Nanobody design against a bacterial DUF1643 domain-containing protein

Target sequence: MYRDAVISPCSRYRYSLTRKWGDGPQVLFVMLNPSTADATTDDRTIGRCISFADSWGFGSLVVGNLFAFRTPSPAELMSADEPVGPENDHWLEKLGEQASLTVAAWGNAGSYLGRAALVSPRLVRPHFLRLTSAGQPSHPLYVSGDTRPTPWEPQ

Starting nanobody: QVQLVESGGGLVQAGGSLRLSCVVSGSLSGVKQAGWYRQAPGKQRELVAAILMETFLYYVDSVKGRFTISKDNAKKTVYLQMNSLKPEDTADYFCNLILEPLRSEEVWGQGTQVTVSS

Modelled complex:
Amino acid sequence: MYRDAVISPCSRYRYSLTRKWGDGPQVLFVMLNPSTADATTDDRTIGRCISFADSWGFGSLVVGNLFAFRTPSPAELMSADEPVGPENDHWLEKLGEQASLTVAAWGNAGSYLGRAALVSPRLVRPHFLRLTSAGQPSHPLYVSGDTRPTPWEPQ
Amino acid sequence: QVQLVESGGGLVQAGGSLRLSCVVSGSLSGVKQAGWYRQAPGKQRELVAAILMETFLYYVDSVKGRFTISKDNAKKTVYLQMNSLKPEDTADYFCNLILEPLRSEEVWGQGTQVTVSS
Repeated sequence: MYRDAVISPCSRYRYSLTRKWGDGPQVLFVMLNPSTADATTDDRTIGRCISFADSWGFGSLVVGNLFAFRTPSPAELMSADEPVGPENDHWLEKLGEQASLTVAAWGNAGSYLGRAALVSPRLVRPHFLRLTSAGQPSHPLYVSGDTRPTPWEPQ
Repeated sequence: QVQLVESGGGLVQAGGSLRLSCVVSGSLSGVKQAGWYRQAPGKQRELVAAILMETFLYYVDSVKGRFTISKDNAKKTVYLQMNSLKPEDTADYFCNLILEPLRSEEVWGQGTQVTVSS
């Protein structure tokens, strides 16, 4: 399996994470923010994303985030000076151009600093797994493993 | 021991059409991916078109609007309709199925040659 990540020189930001186990189309997951996964290490969330992408027939995934700031702590994210990261919007655009479909999965916290509203209209071929009662795309860990992506219609 | 047999290749003038068929010896329903790859002389093999999740269609940019992938589960056949053919479409075309998690098992046909003359 090919493994890579784009991490800032200061190590505080992860702009992308890539996993490839076959040729073919790539799926982009856009979540809230990176936790502990890096170029060689998966966390539970990345493992779940691989399982979803593989079950759908994809051989490659890439992960982007609303906020590139690396932390497992919601409190730390909300106290960070620049939680988005200076290159994050550029990376989200680049990743979306390369992917065959995009799955938004950032949860209710995606409304923080209006990020979900700013990013959603720029997603290429957007999809979701499930919507929360607040209308935000659910995190992959809260969704049944047999779920298929649903097209997210432009507003 | 699923086997794939491609047919429908040949020589065609630019602007012409061909329909490739891939007959599958096993079940075609429920496969993770059914696809067509091509390999031109001196180039790497590239995915041209695929069906994922029974209904999600993928095409490489160079064939969008000209090629259509489809499958018939009852006939156990995967098709590639190729219209408005160009000389750069000249390649060996291969049918491929993905059956197992993390692509631990995938099946390839032997290929069918498509030559597009100018």

The site comprised the target's loop around D23 and P25, a helix end and the following loop (D54 to F58), and nearby S100, L101, R148 and P149. The binder's CDR2 residues L52, M53, F56 and Y58 packed against this surface, K32 in CDR1 formed a salt bridge with target D54, and framework Y37 and CDR3 residues L102 and R103 added further contacts. Numbering is sequential along each chain, not by an antibody scheme. All structures and binding outcomes here were computed, not measured. Each step mutated the binder and was compared with the incumbent, the best design up to that point.

Step 1. The predicted outcome of K32P was a large loss relative to the starting design. The lysine had paired with target D54, whereas proline made no stable contact. Losing that charge pair, with nothing to replace it, was the likely cost.

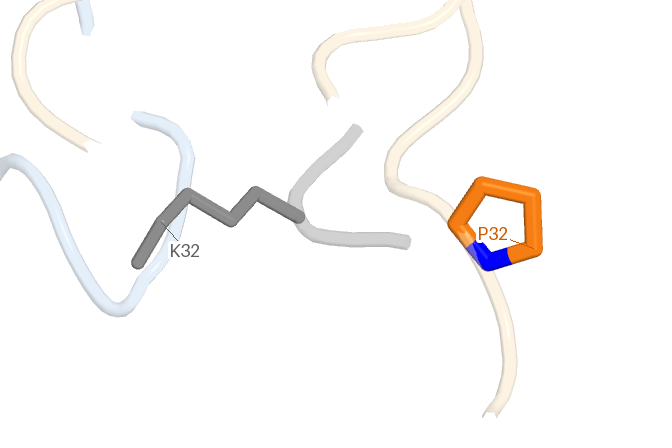
K32P, with the old binder overlaid on the new pose, the old side chain gray and the new one orange; target residues, blue in close-ups, are too distant to be drawn here. In every panel, a dashed line is a polar contact in that particular model; only those that persist from model to model count as bonds in the text.

Step 2. Following K32P+Q33R+M53L+Y58H, the binder was predicted to bind more weakly. R33 hydrogen-bonded to the backbone of target D23 and G57, while L53 and H58 kept their predecessors' packing partners. However, the salt bridge to target D54 disappeared, as did binder L102's backbone hydrogen bond to it. No single mutation could be blamed.

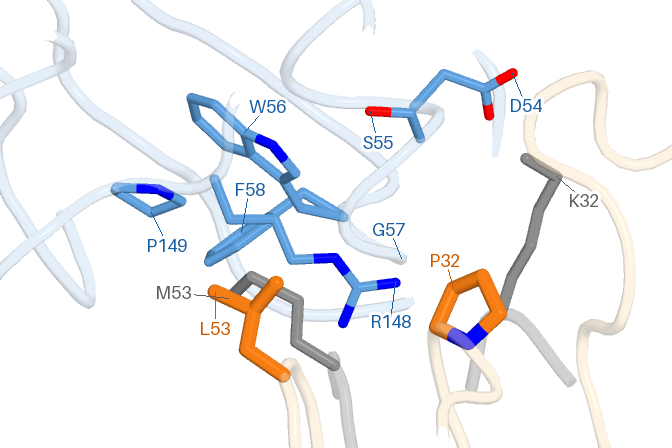
M53L and K32P beside target D54 to F58, R148 and P149.

Step 3. Q33R alone was expected to raise affinity, and it joined the incumbent. Glutamine at this CDR1 position had only grazed target P25 and G57; arginine hydrogen-bonded to the backbone of target D23 and G57. Its long reach and multiple donors suit exposed carbonyls, which probably outweighed binder L102's loss of contact with target W21 and D54.

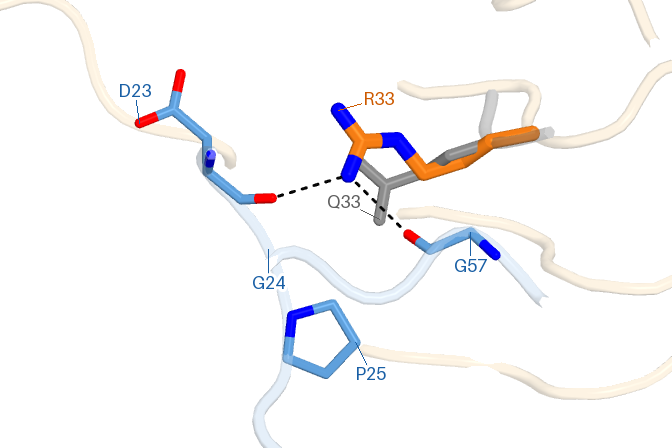
Q33R beside target D23, G24, P25 and G57.

Step 4. R33K+L52W+F56L+E100N appeared to impair predicted binding severely. The variant had no reliable pose, so its contacts could not be read. A shorter donor at 33 or a bulky indole at 52 might have disturbed the fit, but the four effects were inseparable.

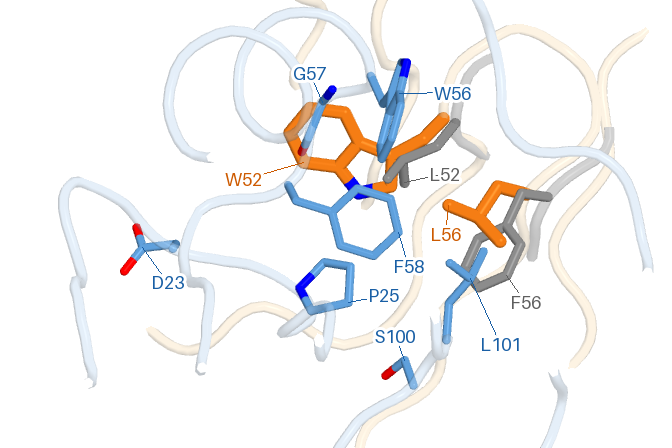
L52W and F56L, overlaid on the earlier design's pose, near target D23, P25, W56 to F58, S100 and L101.

Step 5. With M53V introduced, predicted affinity fell. Methionine in CDR2 had packed against target W56, R148 and P149. Valine gained a backbone hydrogen bond to target W56 but no longer touched P149, suggesting that it was too short to fill this patch.

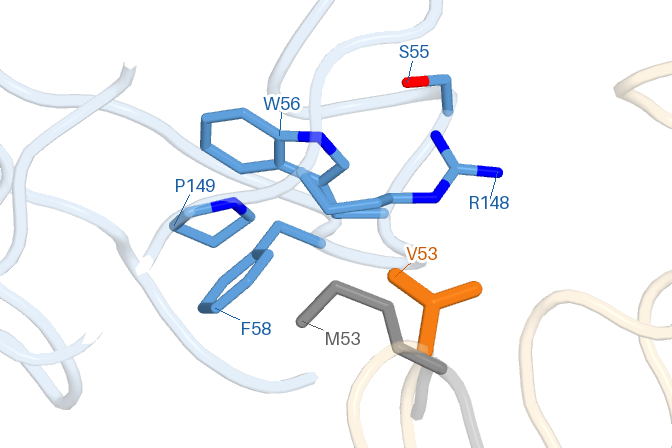
M53V beside target S55, W56, F58, R148 and P149.

Step 6. Calculations indicated that Y58E strongly disfavored complex formation. Glutamate still touched target P25, as tyrosine had, and added a hydrogen bond to target S100 and a salt bridge to target R125. Binder R33, however, lost its bond to target D23. Exposed polar contacts may have been poor compensation for a ring lying against proline.

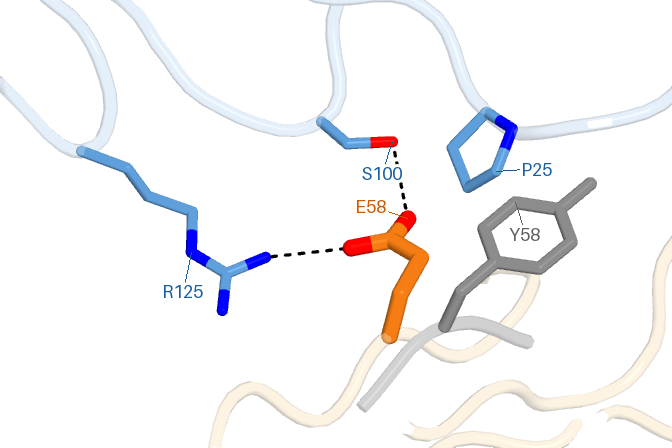
Y58E beside target P25, S100 and R125.

Step 7. For M53F, the computed result against the incumbent was a loss. Phenylalanine kept all of methionine's partners and also reached target F58. The contacts did not explain the decline, although a rigid ring may have fitted less comfortably than an aliphatic chain.

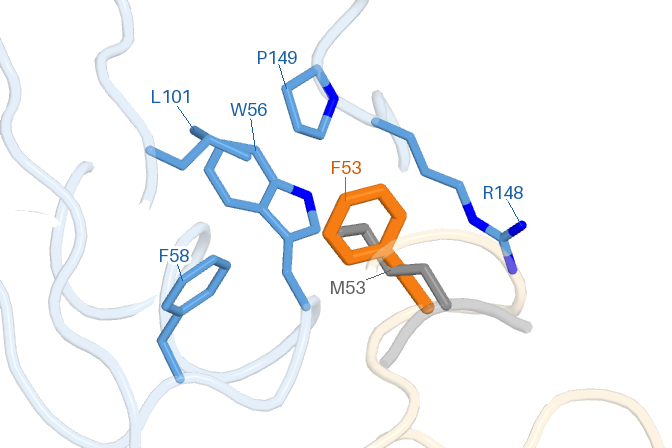
M53F beside target W56, F58, L101, R148 and P149.

Step 8. After L52F, modelled binding was much weaker. Leucine had nestled against target P25, G57 and F58. Phenylalanine lost the contact with G57, and binder F56 came away from target F58, as though the larger side chain had propped the surfaces apart.

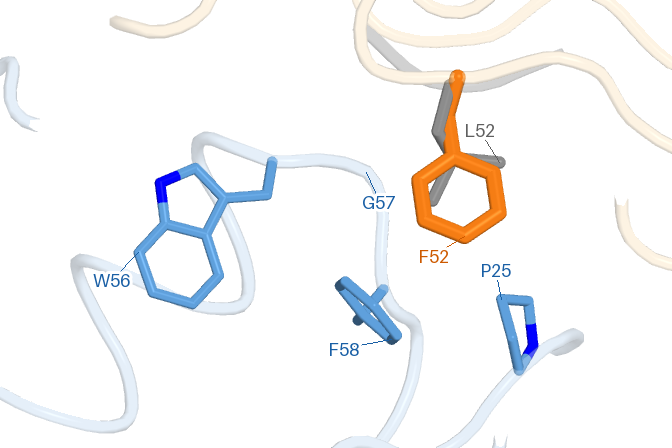
L52F beside target P25, W56, G57 and F58.

Step 9. F56Y was expected to lower affinity. Phenylalanine in CDR2 had packed against target F58, S100 and L101. Tyrosine hydrogen-bonded to the backbone of target S100 and kept L101 but left F58, apparently a poor exchange for nonpolar packing.

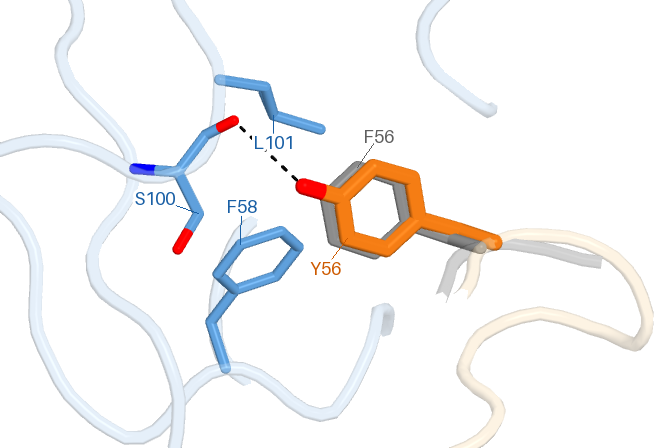
F56Y beside target F58, S100 and L101.

Step 10. R103Q appeared to improve predicted binding and was carried forward alongside Q33R. By now this CDR3 arginine only brushed target D54, and glutamine made no lasting contact. Binder L47 gained packing on target D23, and binder L52 on target W56, so the benefit may have been indirect.

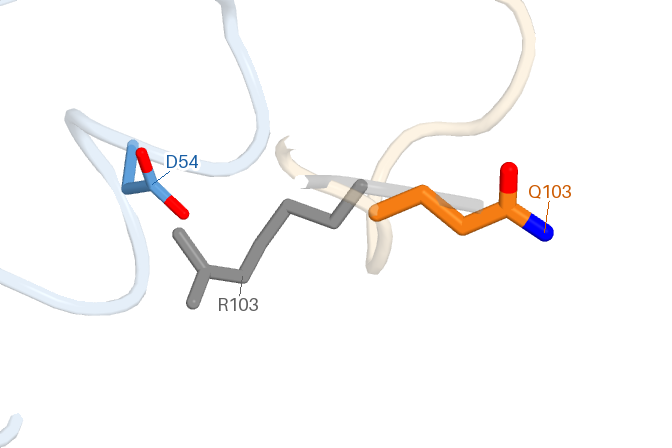
R103Q near target D54.

Step 11. With F56N in place, computed affinity dropped sharply. Asparagine scarcely reached target F58 and L101, and both contacts gained in step 10 were lost. A small polar amide seemed ill suited to covering the hydrophobic surface that phenylalanine had occupied.

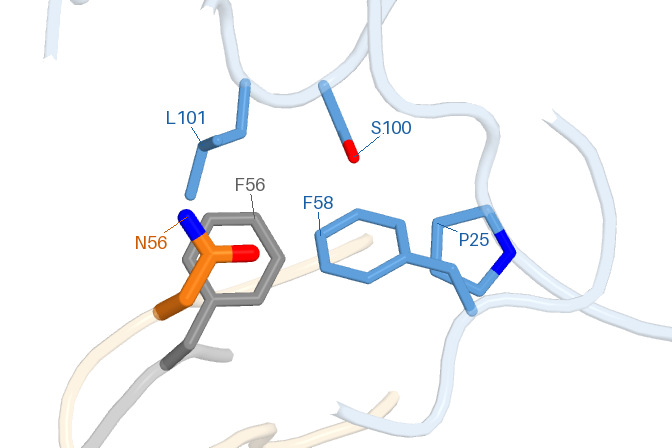
F56N near target P25, F58, S100 and L101.

Step 12. K32P, applied to the updated incumbent, was calculated to disfavor the complex strongly. Lysine had held target D54 through a salt bridge and a hydrogen bond to its backbone, while packing on target S55 and G57. Proline, which can form neither bond, only skimmed target S55 to G57. As in step 1, nothing replaced the lysine's hold on D54.

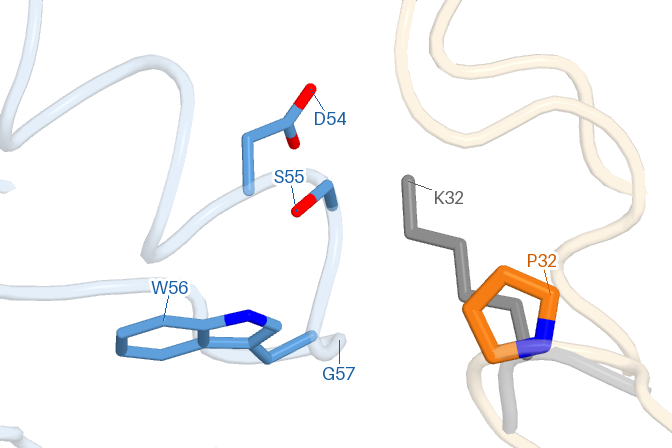
K32P beside target D54, S55, W56 and G57.

Step 13. The predicted outcome of Y58F was a wash, and the incumbent kept its tyrosine. Phenylalanine preserved the packing on target P25, though contact with target G24 and binder R33's bond to target D23 lapsed. Taken with step 6, this suggested that the ring mattered more than the hydroxyl.

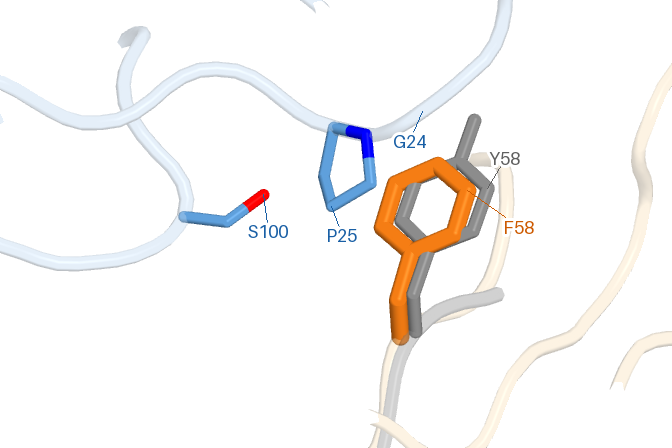
Y58F beside target G24, P25 and S100.

Step 14. Following R33Y, the binder was predicted to bind far more weakly. Arginine had hydrogen-bonded to the backbone of target D23; with tyrosine, no dependable pose emerged. A stiff, neutral ring presumably could not substitute for a flexible cation beside this acidic loop.

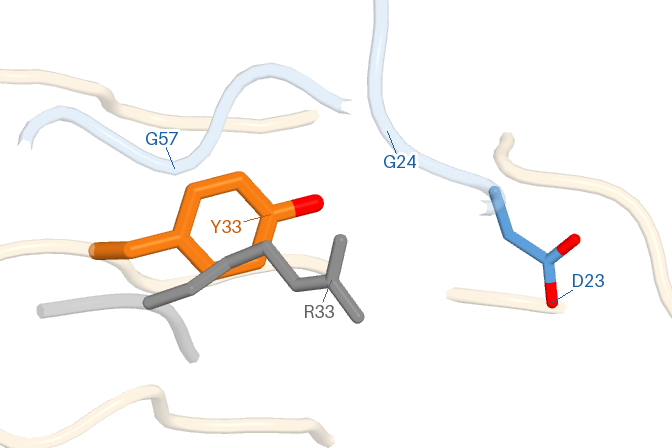
R33Y near target D23, G24 and G57.

Step 15. K32P+M53L+F56L+E100S was expected to raise affinity, and this variant became the incumbent. P32 gave up the lysine's bonds to target D54 but packed on target S55 and W56. L53 kept methionine's partners, and L56 kept target F58 and S100 while losing L101. In CDR3, where E100 had made no steady contact, binder S100 hydrogen-bonded to target D54. Binder R33 also gained a salt bridge to target D23. Since K32P alone had hurt this same design, its companions collectively compensated. Replacing an acid near target D54 with a hydrogen-bond donor was a plausible contribution, but no variant isolated it.

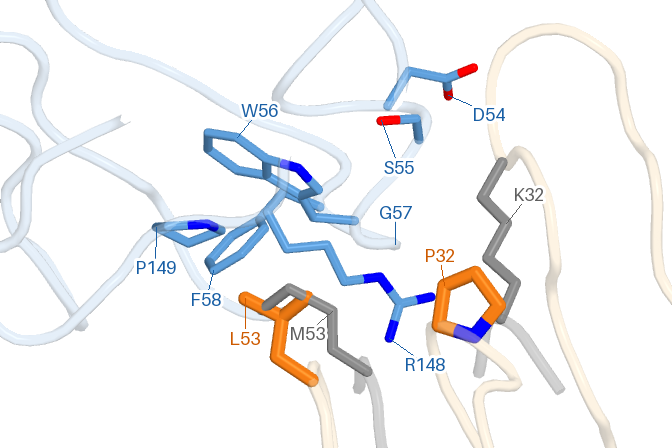
M53L and K32P beside target D54 to F58, R148 and P149.

Step 16. Y58K+L99I+S100G+Q103E appeared to impair modelled binding severely, leaving no trustworthy pose. The mutations removed the ring against target G24 and P25 and the hydroxyl bonded to target D54. They also altered two CDR3 residues that had grazed D54, making one acidic. Any of these could have contributed.

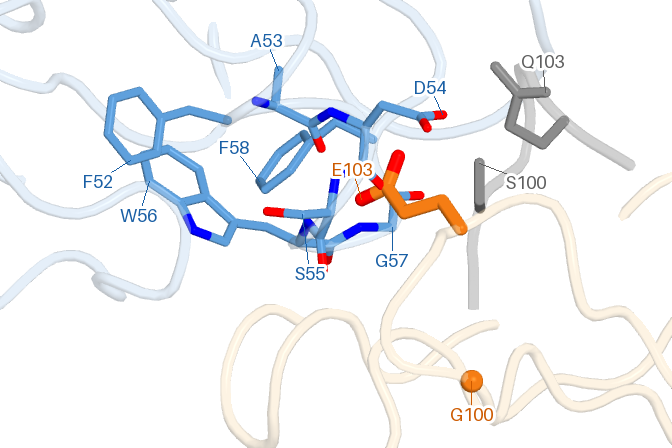
Q103E and S100G, overlaid on the earlier design's pose, near target F52 to F58.

The best design came from step 15 and carried K32P+Q33R+M53L+F56L+E100S+R103Q. It was predicted, with a confidently modelled interface, to bind far better than the starting nanobody.

Its sequence: QVQLVESGGGLVQAGGSLRLSCVVSGSLSGVPRAGWYRQAPGKQRELVAAILLETLLYYVDSVKGRFTISKDNAKKTVYLQMNSLKPEDTADYFCNLILSPLQSEEVWGQGTQVTVSS

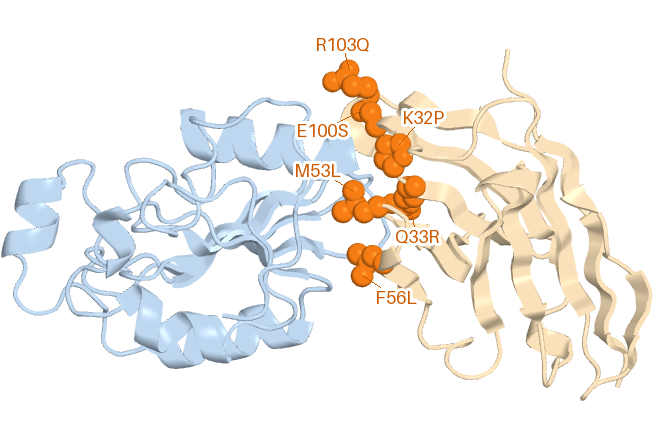
The whole final complex, with the target pale blue, the binder pale orange and the side chains that differ from the start shown as orange spheres.

For this target, the predictions favored a nonpolar CDR2 flanked by polar anchors to two aspartates. Binder position 52 suited leucine, against target P25, G57 and F58. Position 53 suited methionine or, in combination, leucine, spanning target W56, R148 and P149. Position 56 needed a hydrophobic side chain against target F58, and position 58 an aromatic ring against target P25.

Target D23 was best engaged by arginine at binder position 33, supported by framework Y37 and L47. Target D54 appeared to need a polar side-chain partner: either binder K32 or, in the best design, binder S100, assisted by P101 and L102. At position 103, glutamine was preferred to arginine.

The predictions disfavored aromatic residues at binder positions 33, 52 and 53, valine at 53, polar groups at 56, glutamate at 58, and proline at 32 without compensating changes. An added hydrogen bond or salt bridge did not help when it came at the expense of nonpolar packing.